# Mutating a nanobody against HitA

The target is the HitA protein from Betaproteobacteria.

Target sequence: MTDCIFCKIVSKDIPASIVYEDDDMVCFKDINPSAPVHLLLIPKTHFDSLAHAKPEHEALLGKMMMKVPQIAADNGLANGFKTQINTGKGGGQEVFHLHIHILGRPA

Starting nanobody, numbered sequentially rather than by an antibody scheme: EVQLVESGGGLVQPGGSLTLSCAASGFSISTYLMAWYRQAPGKKRELVAYIDIRGNTDYMKSVKGRFTISRDNAKNSVYLQMNSLRAEDTAVYYCAAINIRRNLLYWGQGTLVTVSS

Modelled complex:
Amino acid sequence: MTDCIFCKIVSKDIPASIVYEDDDMVCFKDINPSAPVHLLLIPKTHFDSLAHAKPEHEALLGKMMMKVPQIAADNGLANGFKTQINTGKGGGQEVFHLHIHILGRPA
Amino acid sequence: EVQLVESGGGLVQPGGSLTLSCAASGFSISTYLMAWYRQAPGKKRELVAYIDIRGNTDYMKSVKGRFTISRDNAKNSVYLQMNSLRAEDTAVYYCAAINIRRNLLYWGQGTLVTVSS
Repeated sequence: MTDCIFCKIVSKDIPASIVYEDDDMVCFKDINPSAPVHLLLIPKTHFDSLAHAKPEHEALLGKMMMKVPQIAADNGLANGFKTQINTGKGGGQEVFHLHIHILGRPA
Repeated sequence: EVQLVESGGGLVQPGGSLTLSCAASGFSISTYLMAWYRQAPGKKRELVAYIDIRGNTDYMKSVKGRFTISRDNAKNSVYLQMNSLRAEDTAVYYCAAINIRRNLLYWGQGTLVTVSS
């Protein structure tokens, strides 16, 4: 729905601390981090979760996953990082726009 | 009940100064990114400045060096110091509170700033 706050970040209707952006995705800092570095990587195209992915999202998800190491390294996580996708309320998902958590402690 | 109430707007001459205030009630701003937006008649609303929960700030290019955003979590308030005002700064200014993790966005009702000779 049009009240998705992540969609509003994509459209620049609300600000975020953006660390990476291209035609397909945007990555920004979590305002309530659970690690010293906590980033959220989201597609510009809205779908609610990994369980809602359709065949047309295959290339997008591949591009996003391939970008994660570069984003992590550029943000101090070259020695390692956690990549996490929460799916559904039972998986701890709080915002229903697919997002990849990138977490770690800089070396 | 959640509210954001802006104040401090008014008529000011070019080169003058104003301080806008935004008082929040019904929630604590300490976990919110706070922002000021403005909308001139017939124009799209635009982001003016924001301050995150750690105190980091950013500004639109045309106001950088002239405007300063600040927050006082103890008073549950956010401020916009506007110096060296120009006619193009004339707009309704809105305070916003944003908690991305919880998918929450609150808006104030706005305060009018008119910069005119």

All structures and binding outcomes here are computed predictions, not measurements.

1. R54L/R101N ranks far better than the starting nanobody and becomes the working design. In CDR3, R101 forms salt bridges with target D30 and E94 and a hydrogen bond to the N32 backbone, whereas N101 simply hydrogen-bonds to D30. In CDR2, L54 loses the arginine's marginal contact with the target. Meanwhile, binder I100 trades target F6 for I31, and binder L105 gains target K8. A shorter residue at 101 may let CDR3 settle more comfortably, though the two mutations cannot be judged separately.

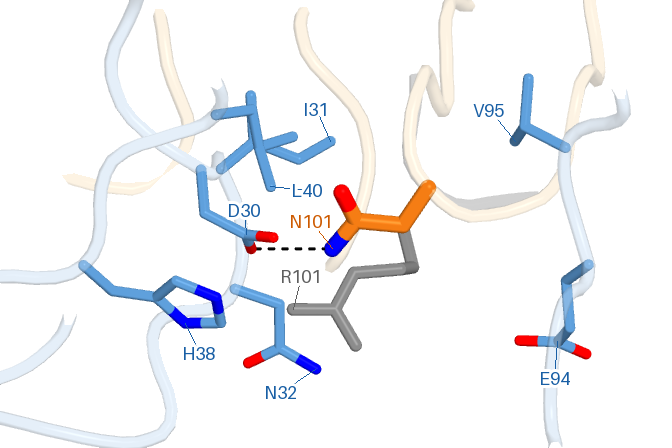
R101N near target D30, N32 and E94, with the old side chain gray, the new one orange and target residues blue. Only one of the repeated predictions is pictured each time, with dashes for its possible hydrogen bonds; only those that persist from model to model count as bonds in the text.

2. I98L/N101Y is predicted to impair binding severely and is dropped. In the working design, I98 in CDR3 lies against target I5 and I14, and N101 bonds to target D30. The mutant cannot be placed reliably, so its contacts are unknown. Leucine branches differently from isoleucine and tyrosine is much larger than asparagine, so either could spoil the fit.

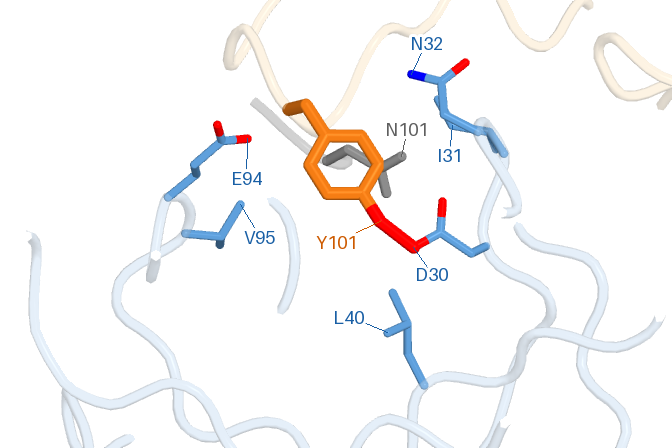
N101Y with target D30, I31, N32 and E94.

3. R102Y/N103I, both in CDR3, ranks far worse than the working design. R102 only grazes target E94 and V95, but N103 rests on target I5 and hydrogen-bonds to the backbone of D3 and I5. No dependable binding mode emerges for the mutant. An isoleucine side chain cannot make those bonds, which is a plausible cost, although the tyrosine may contribute.

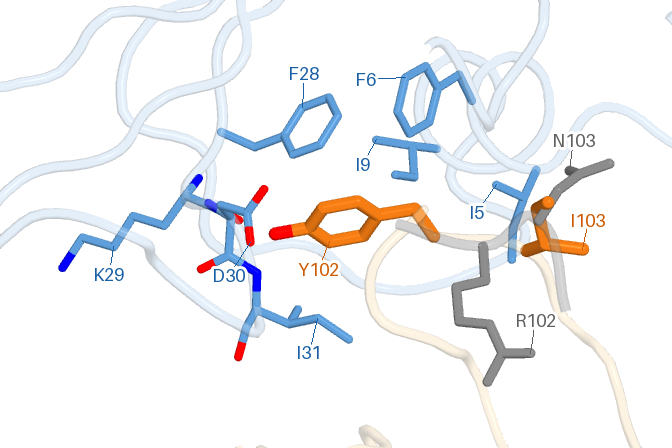
R102Y/N103I laid onto the earlier design's pose, with target I5, F6, F28 and D30.

4. R102H/L105W is expected to be a weaker binder and is not kept. H102 gains a hydrogen bond to target E94, and W105, at the end of CDR3, reaches target I14 as well as the K8 that leucine already touches. These contacts look favorable and do not explain the decline.

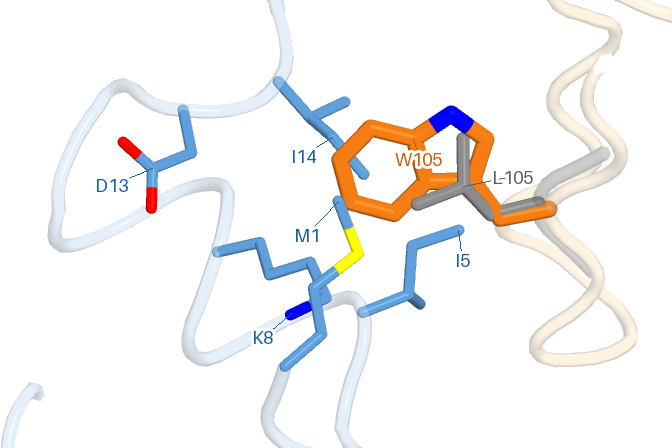
L105W beside target I5, K8, D13 and I14.

5. I98M/N99Y is expected to hurt a great deal, so the working design stands. Methionine replaces the branched side chain on target I5 and I14 with a flexible one, while tyrosine adds a large ring where N99, also in CDR3, just skims target I5 and I31. Looser packing or crowding is possible, but the modelled complex is too uncertain to show either.

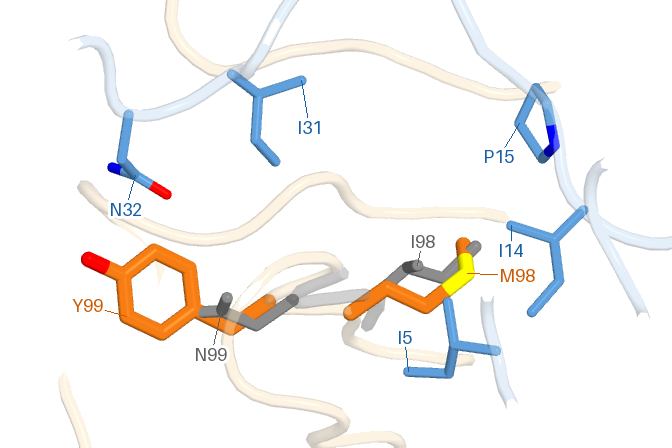
I98M/N99Y with target I5, I14, P15 and I31.

6. L33V/N103I ranks far worse and is discarded. It shortens the CDR1 leucine that sits on target P15 and again removes the amide that bonds to the target backbone at D3 and I5. As with mutant 3, there is no trustworthy placement. The shared N103I is the natural suspect, though it has a partner both times.

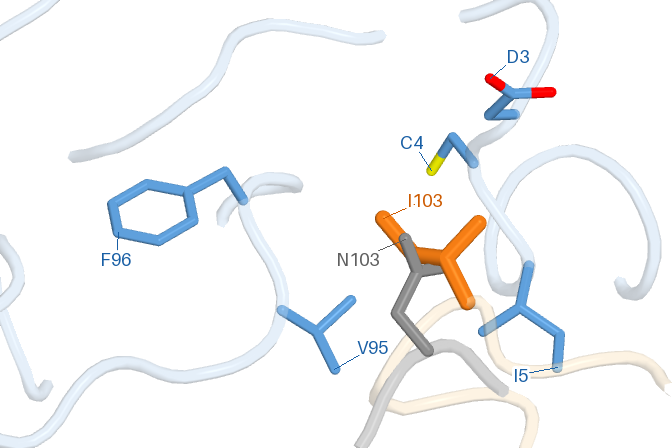
N103I laid onto the earlier design's pose, near target D3, I5 and V95.

7. With N99M/N101I, the nanobody is expected to be a much weaker binder, and both asparagines stay. Two polar CDR3 residues become hydrophobic, and the prediction settles on no clear complex. Isoleucine cannot replace the hydrogen bond from N101 to target D30, so it may leave that carboxylate without a partner.

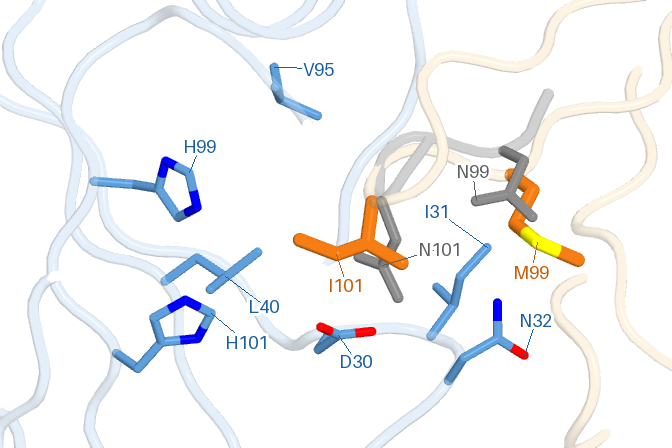
N99M/N101I near target D30, I31, N32 and L40.

8. T31F/Y50M is predicted to impair binding and is set aside. In CDR1, F31 remains at the fringe of target I31, as threonine is, and also brushes target N32. In CDR2, M50 keeps the contact with target P15, while binder R102 gains a salt bridge to target E94. Aromatic rings often stack well on proline, so methionine may be a poorer partner for P15, but this pair does not isolate that effect.

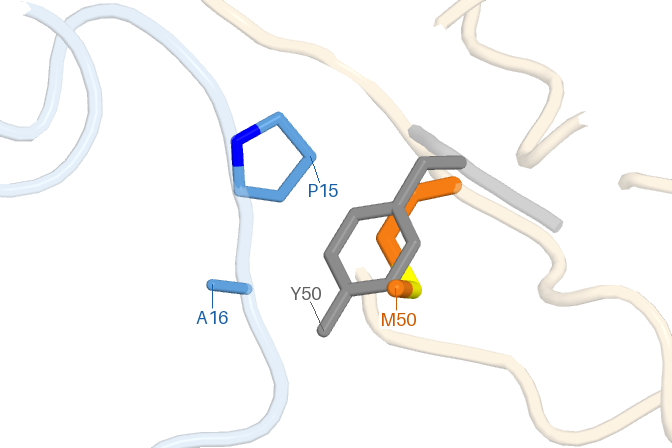
Y50M beside target P15 and A16.

9. L33V/N103D is predicted to improve binding and becomes the working design. V33 leaves target P15 and lightly touches target I31. D103 keeps the packing and backbone hydrogen bond at target I5, loses the bond to D3 and adds contact with V95. Mutant 6 differs from this one only at 103, so aspartate is clearly preferred to isoleucine there, probably because a short carboxylate readily accepts a backbone hydrogen bond. Whether V33 itself helps is unresolved.

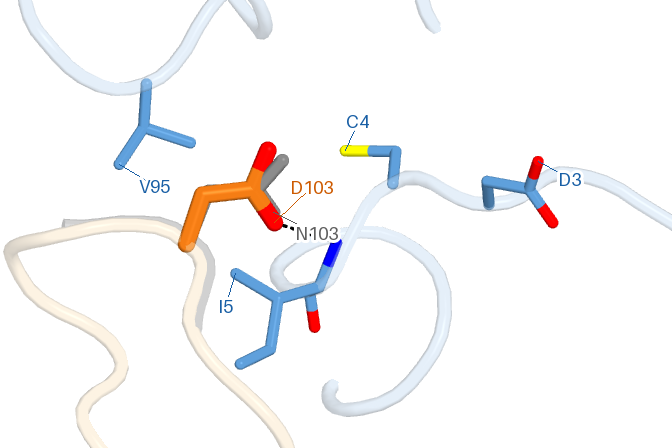
N103D with target D3, C4, I5 and V95.

10. R102F/D103E ranks far worse than the new working design. F102 lies against target E94, E103 reproduces the aspartate's contacts with target I5 and V95, and binder I100 regains target F6. Nothing in these contacts accounts for so large a drop. The longer glutamate might strain the loop, or phenylalanine might suit its acidic neighbor poorly.

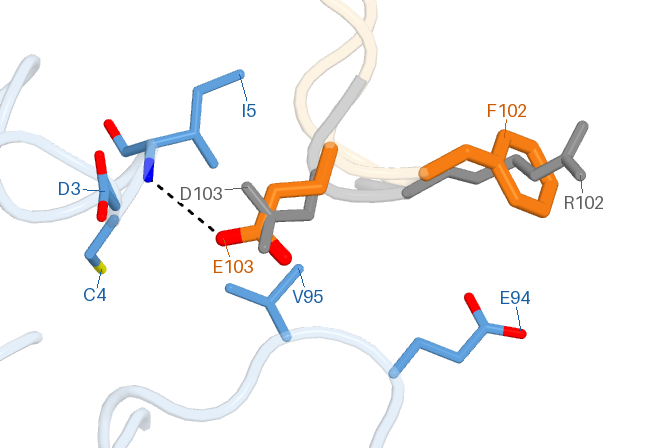
R102F/D103E near target I5, E94 and V95.

11. N101R/D103N restores two starting residues and is expected to hurt badly, so it is rejected. R101 presses against target D30, forms a salt bridge with it and bonds to the N32 backbone. N103 holds on to target I5 but loses V95. Binder V33 and framework Y37 also gain packing on target I31 and D13, respectively. The added contacts do not explain the result, which nevertheless agrees with mutant 1 in favoring the design with asparagine at 101.

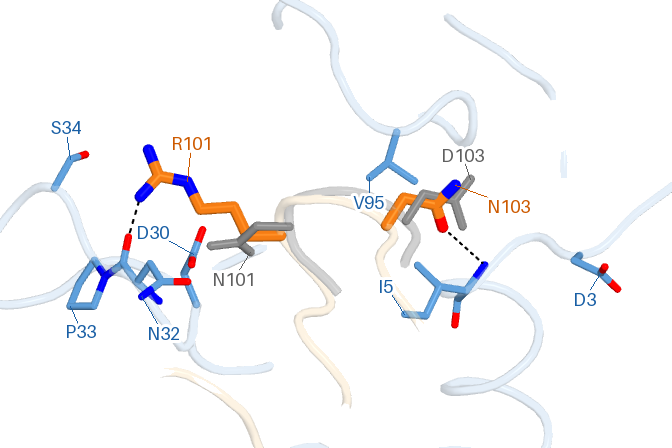
N101R/D103N with target I5, D30, N32 and V95.

12. Y32F/I53T is expected to be a stronger binder, and both mutations join the working design. In CDR2, I53 hardly reaches target I31, whereas T53 hydrogen-bonds to its backbone. Binder V33 now also packs against that residue. Position 32 in CDR1 makes no consistent target contact as either tyrosine or phenylalanine. The threonine hydroxyl is thus the likelier source of the gain, though F32 could act indirectly.

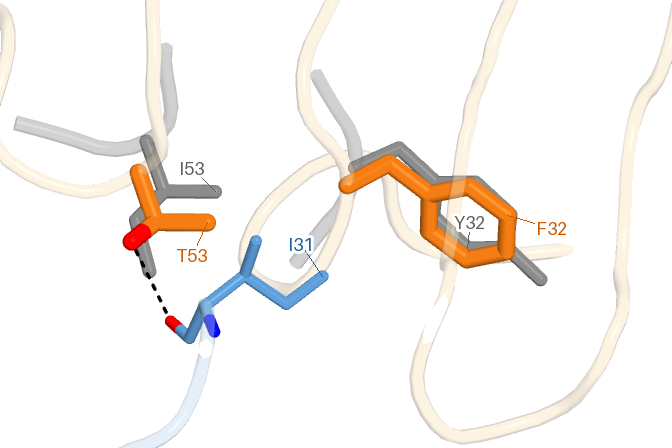
Y32F/I53T shown with target I31.

13. I100V/N101H is predicted to impair binding sharply and is not carried forward. In the working design, I100 in CDR3 nestles among target I5, I9, F28 and I31, a hydrophobic patch drawn from helix, strand and loop. Valine may fill it less completely, and histidine may not match the geometry of the N101 bond to target D30. Without a reliable complex, neither idea can be checked.

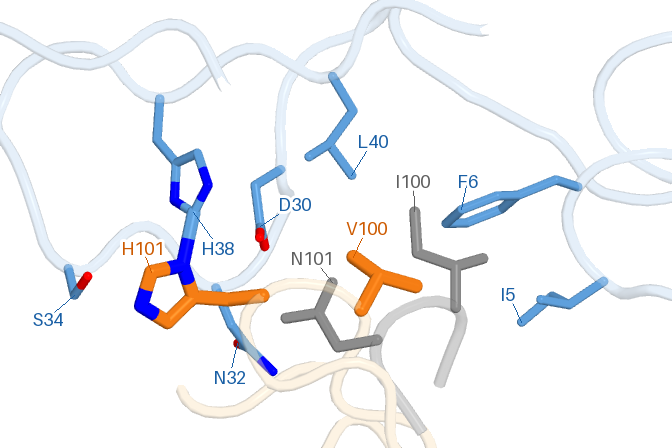
I100V/N101H near target I5, F6, D30 and N32.

14. N101Y/D103N ranks far worse, leaving the working design unchanged. It alters the residues that bond to target D30 and the I5 backbone, and the mutant's position on HitA is uncertain. Asparagine at 103 makes the backbone bond in earlier designs, so suspicion falls more on the bulky tyrosine, although losing the charge could also matter.

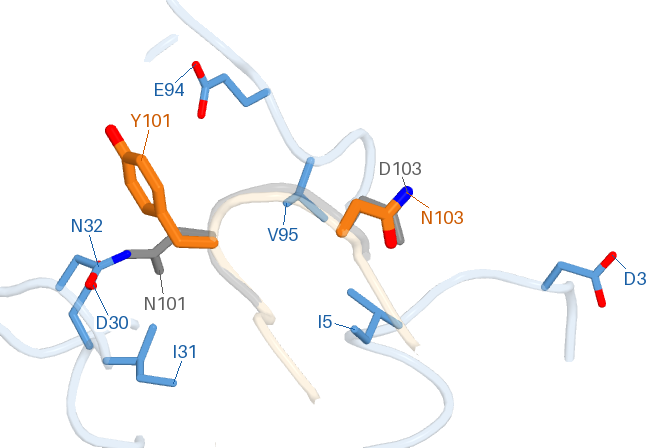
N101Y/D103N with target D3, I5, D30 and N32.

15. T31N/I98Y is expected to be a much weaker binder and is dropped. Binder N31 stays peripheral. Y98 preserves the packing on target I14 and P15 and adds a hydrogen bond to the P15 backbone, while binder D103 picks up target V95. The contacts offer no clear reason for the loss, though the ring may be awkward to accommodate at the base of CDR3.

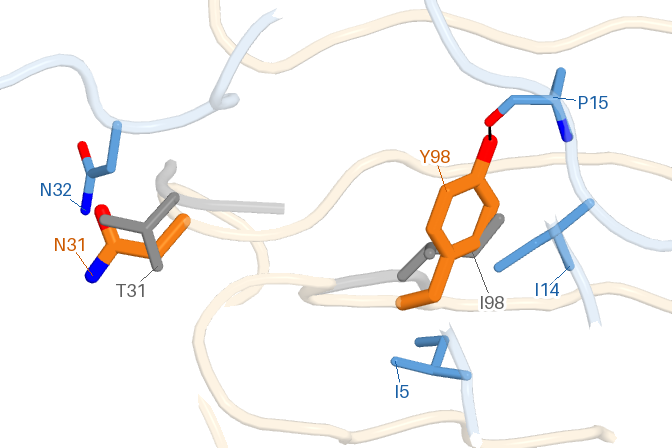
T31N/I98Y near target I5, I14, P15 and N32.

16. T53I/N101K is expected to hurt severely and is not adopted. Reverting 53 removes the hydroxyl that bonds to the backbone of target I31. Lysine at 101 could in principle pair with target D30, yet no convincing complex is predicted. Complementary charge alone appears insufficient to make up for what the two mutations remove.

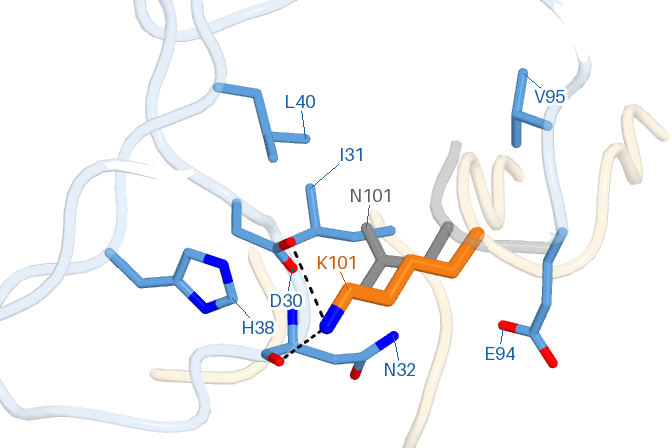
N101K beside target D30, I31, N32 and E94.

17. Against the working design, N101H/D103V ranks far worse. Valine has no side-chain acceptor for the backbone of target I5, and histidine puts a ring in place of the amide that meets target D30. The new contacts cannot be read with confidence, but the outcome resembles those with isoleucine at 103.

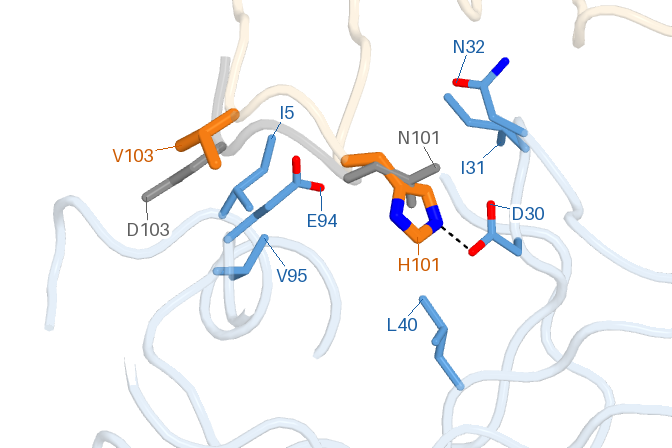
N101H/D103V with target I5, D30, N32 and V95.

18. T53I/N101Y is predicted to impair binding greatly, so T53 and N101 remain. The side chains that bond to target I31 and D30 are both replaced, and the nanobody finds no well-defined orientation. This mutant differs from mutant 16 only at 101, where an aromatic residue fails to rescue the design.

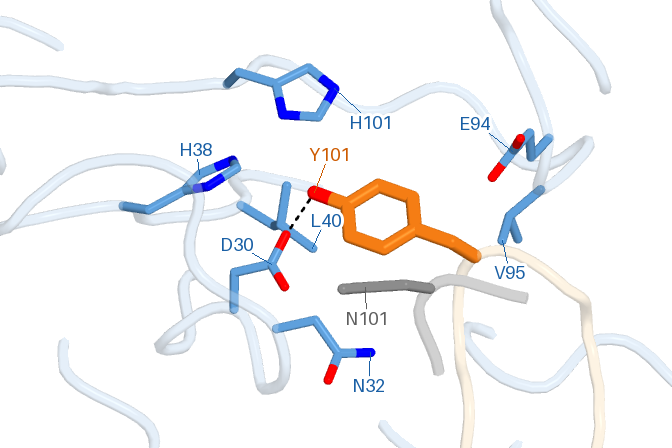
N101Y near target D30, N32, H38 and L40.

19. N101R/R102K is expected to be a far weaker binder and is not kept. R101 again forms a salt bridge with target D30 and bonds to the N32 backbone, while K102 loses the faint contact with target E94 and V95. Binder D103 also loses its hydrogen bond to the backbone of target I5, suggesting that these mutations disturb the neighboring part of CDR3.

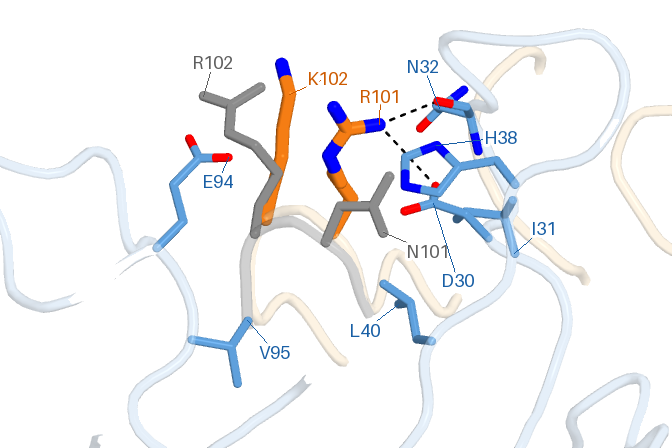
N101R/R102K with target D30, N32, E94 and V95.

The best design overall is mutant 12, which carries Y32F/L33V/I53T/R54L/R101N/N103D. It ranks far better than the start, and its interface is predicted with moderate confidence.

Final sequence: EVQLVESGGGLVQPGGSLTLSCAASGFSISTFVMAWYRQAPGKKRELVAYIDTLGNTDYMKSVKGRFTISRDNAKNSVYLQMNSLRAEDTAVYYCAAININRDLLYWGQGTLVTVSS

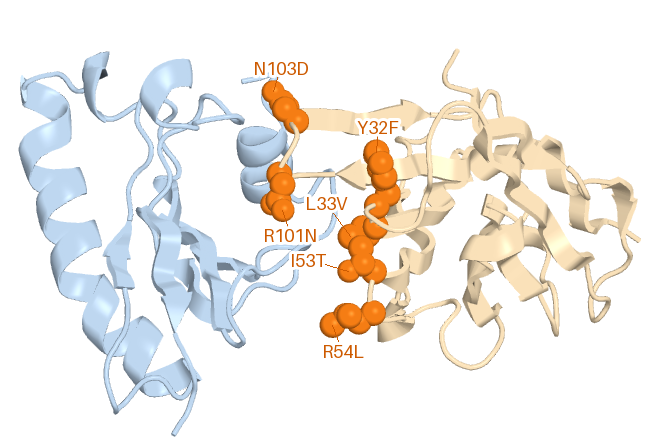
The whole final complex, with the target pale blue, the binder pale orange and side chains that differ from the start as orange spheres.

For this target, the predictions favor a CDR3 that combines aliphatic packing with short polar side chains. Binder I100 covers the hydrophobic patch of target I5, I9, F28 and I31, binder I98 lies on target I14 and P15, and binder L105 meets target K8. Among these, asparagine at 101 hydrogen-bonds to target D30, and aspartate at 103 to the backbone of target I5.

Around that core, the predictions favor a small hydroxyl-bearing residue at 53 to engage the backbone of target I31, with binder V33 and N99 packed against the same residue. The aromatic Y50 and framework L47 cover target P15, and framework Y37 bonds to the backbone of target D13, though neither framework position is varied here.

The predictions disfavor long, bulky or hydrophobic residues at 101, hydrophobic or longer ones at 103, and the replacements tried at 50, 98, 99, 100, 102 and 105. Because the mutations come in pairs, most of these preferences are inferences. An extra salt bridge or hydrogen bond often accompanies a worse ranking, so a side chain that fits the loop appears more valuable than one that merely reaches more of HitA.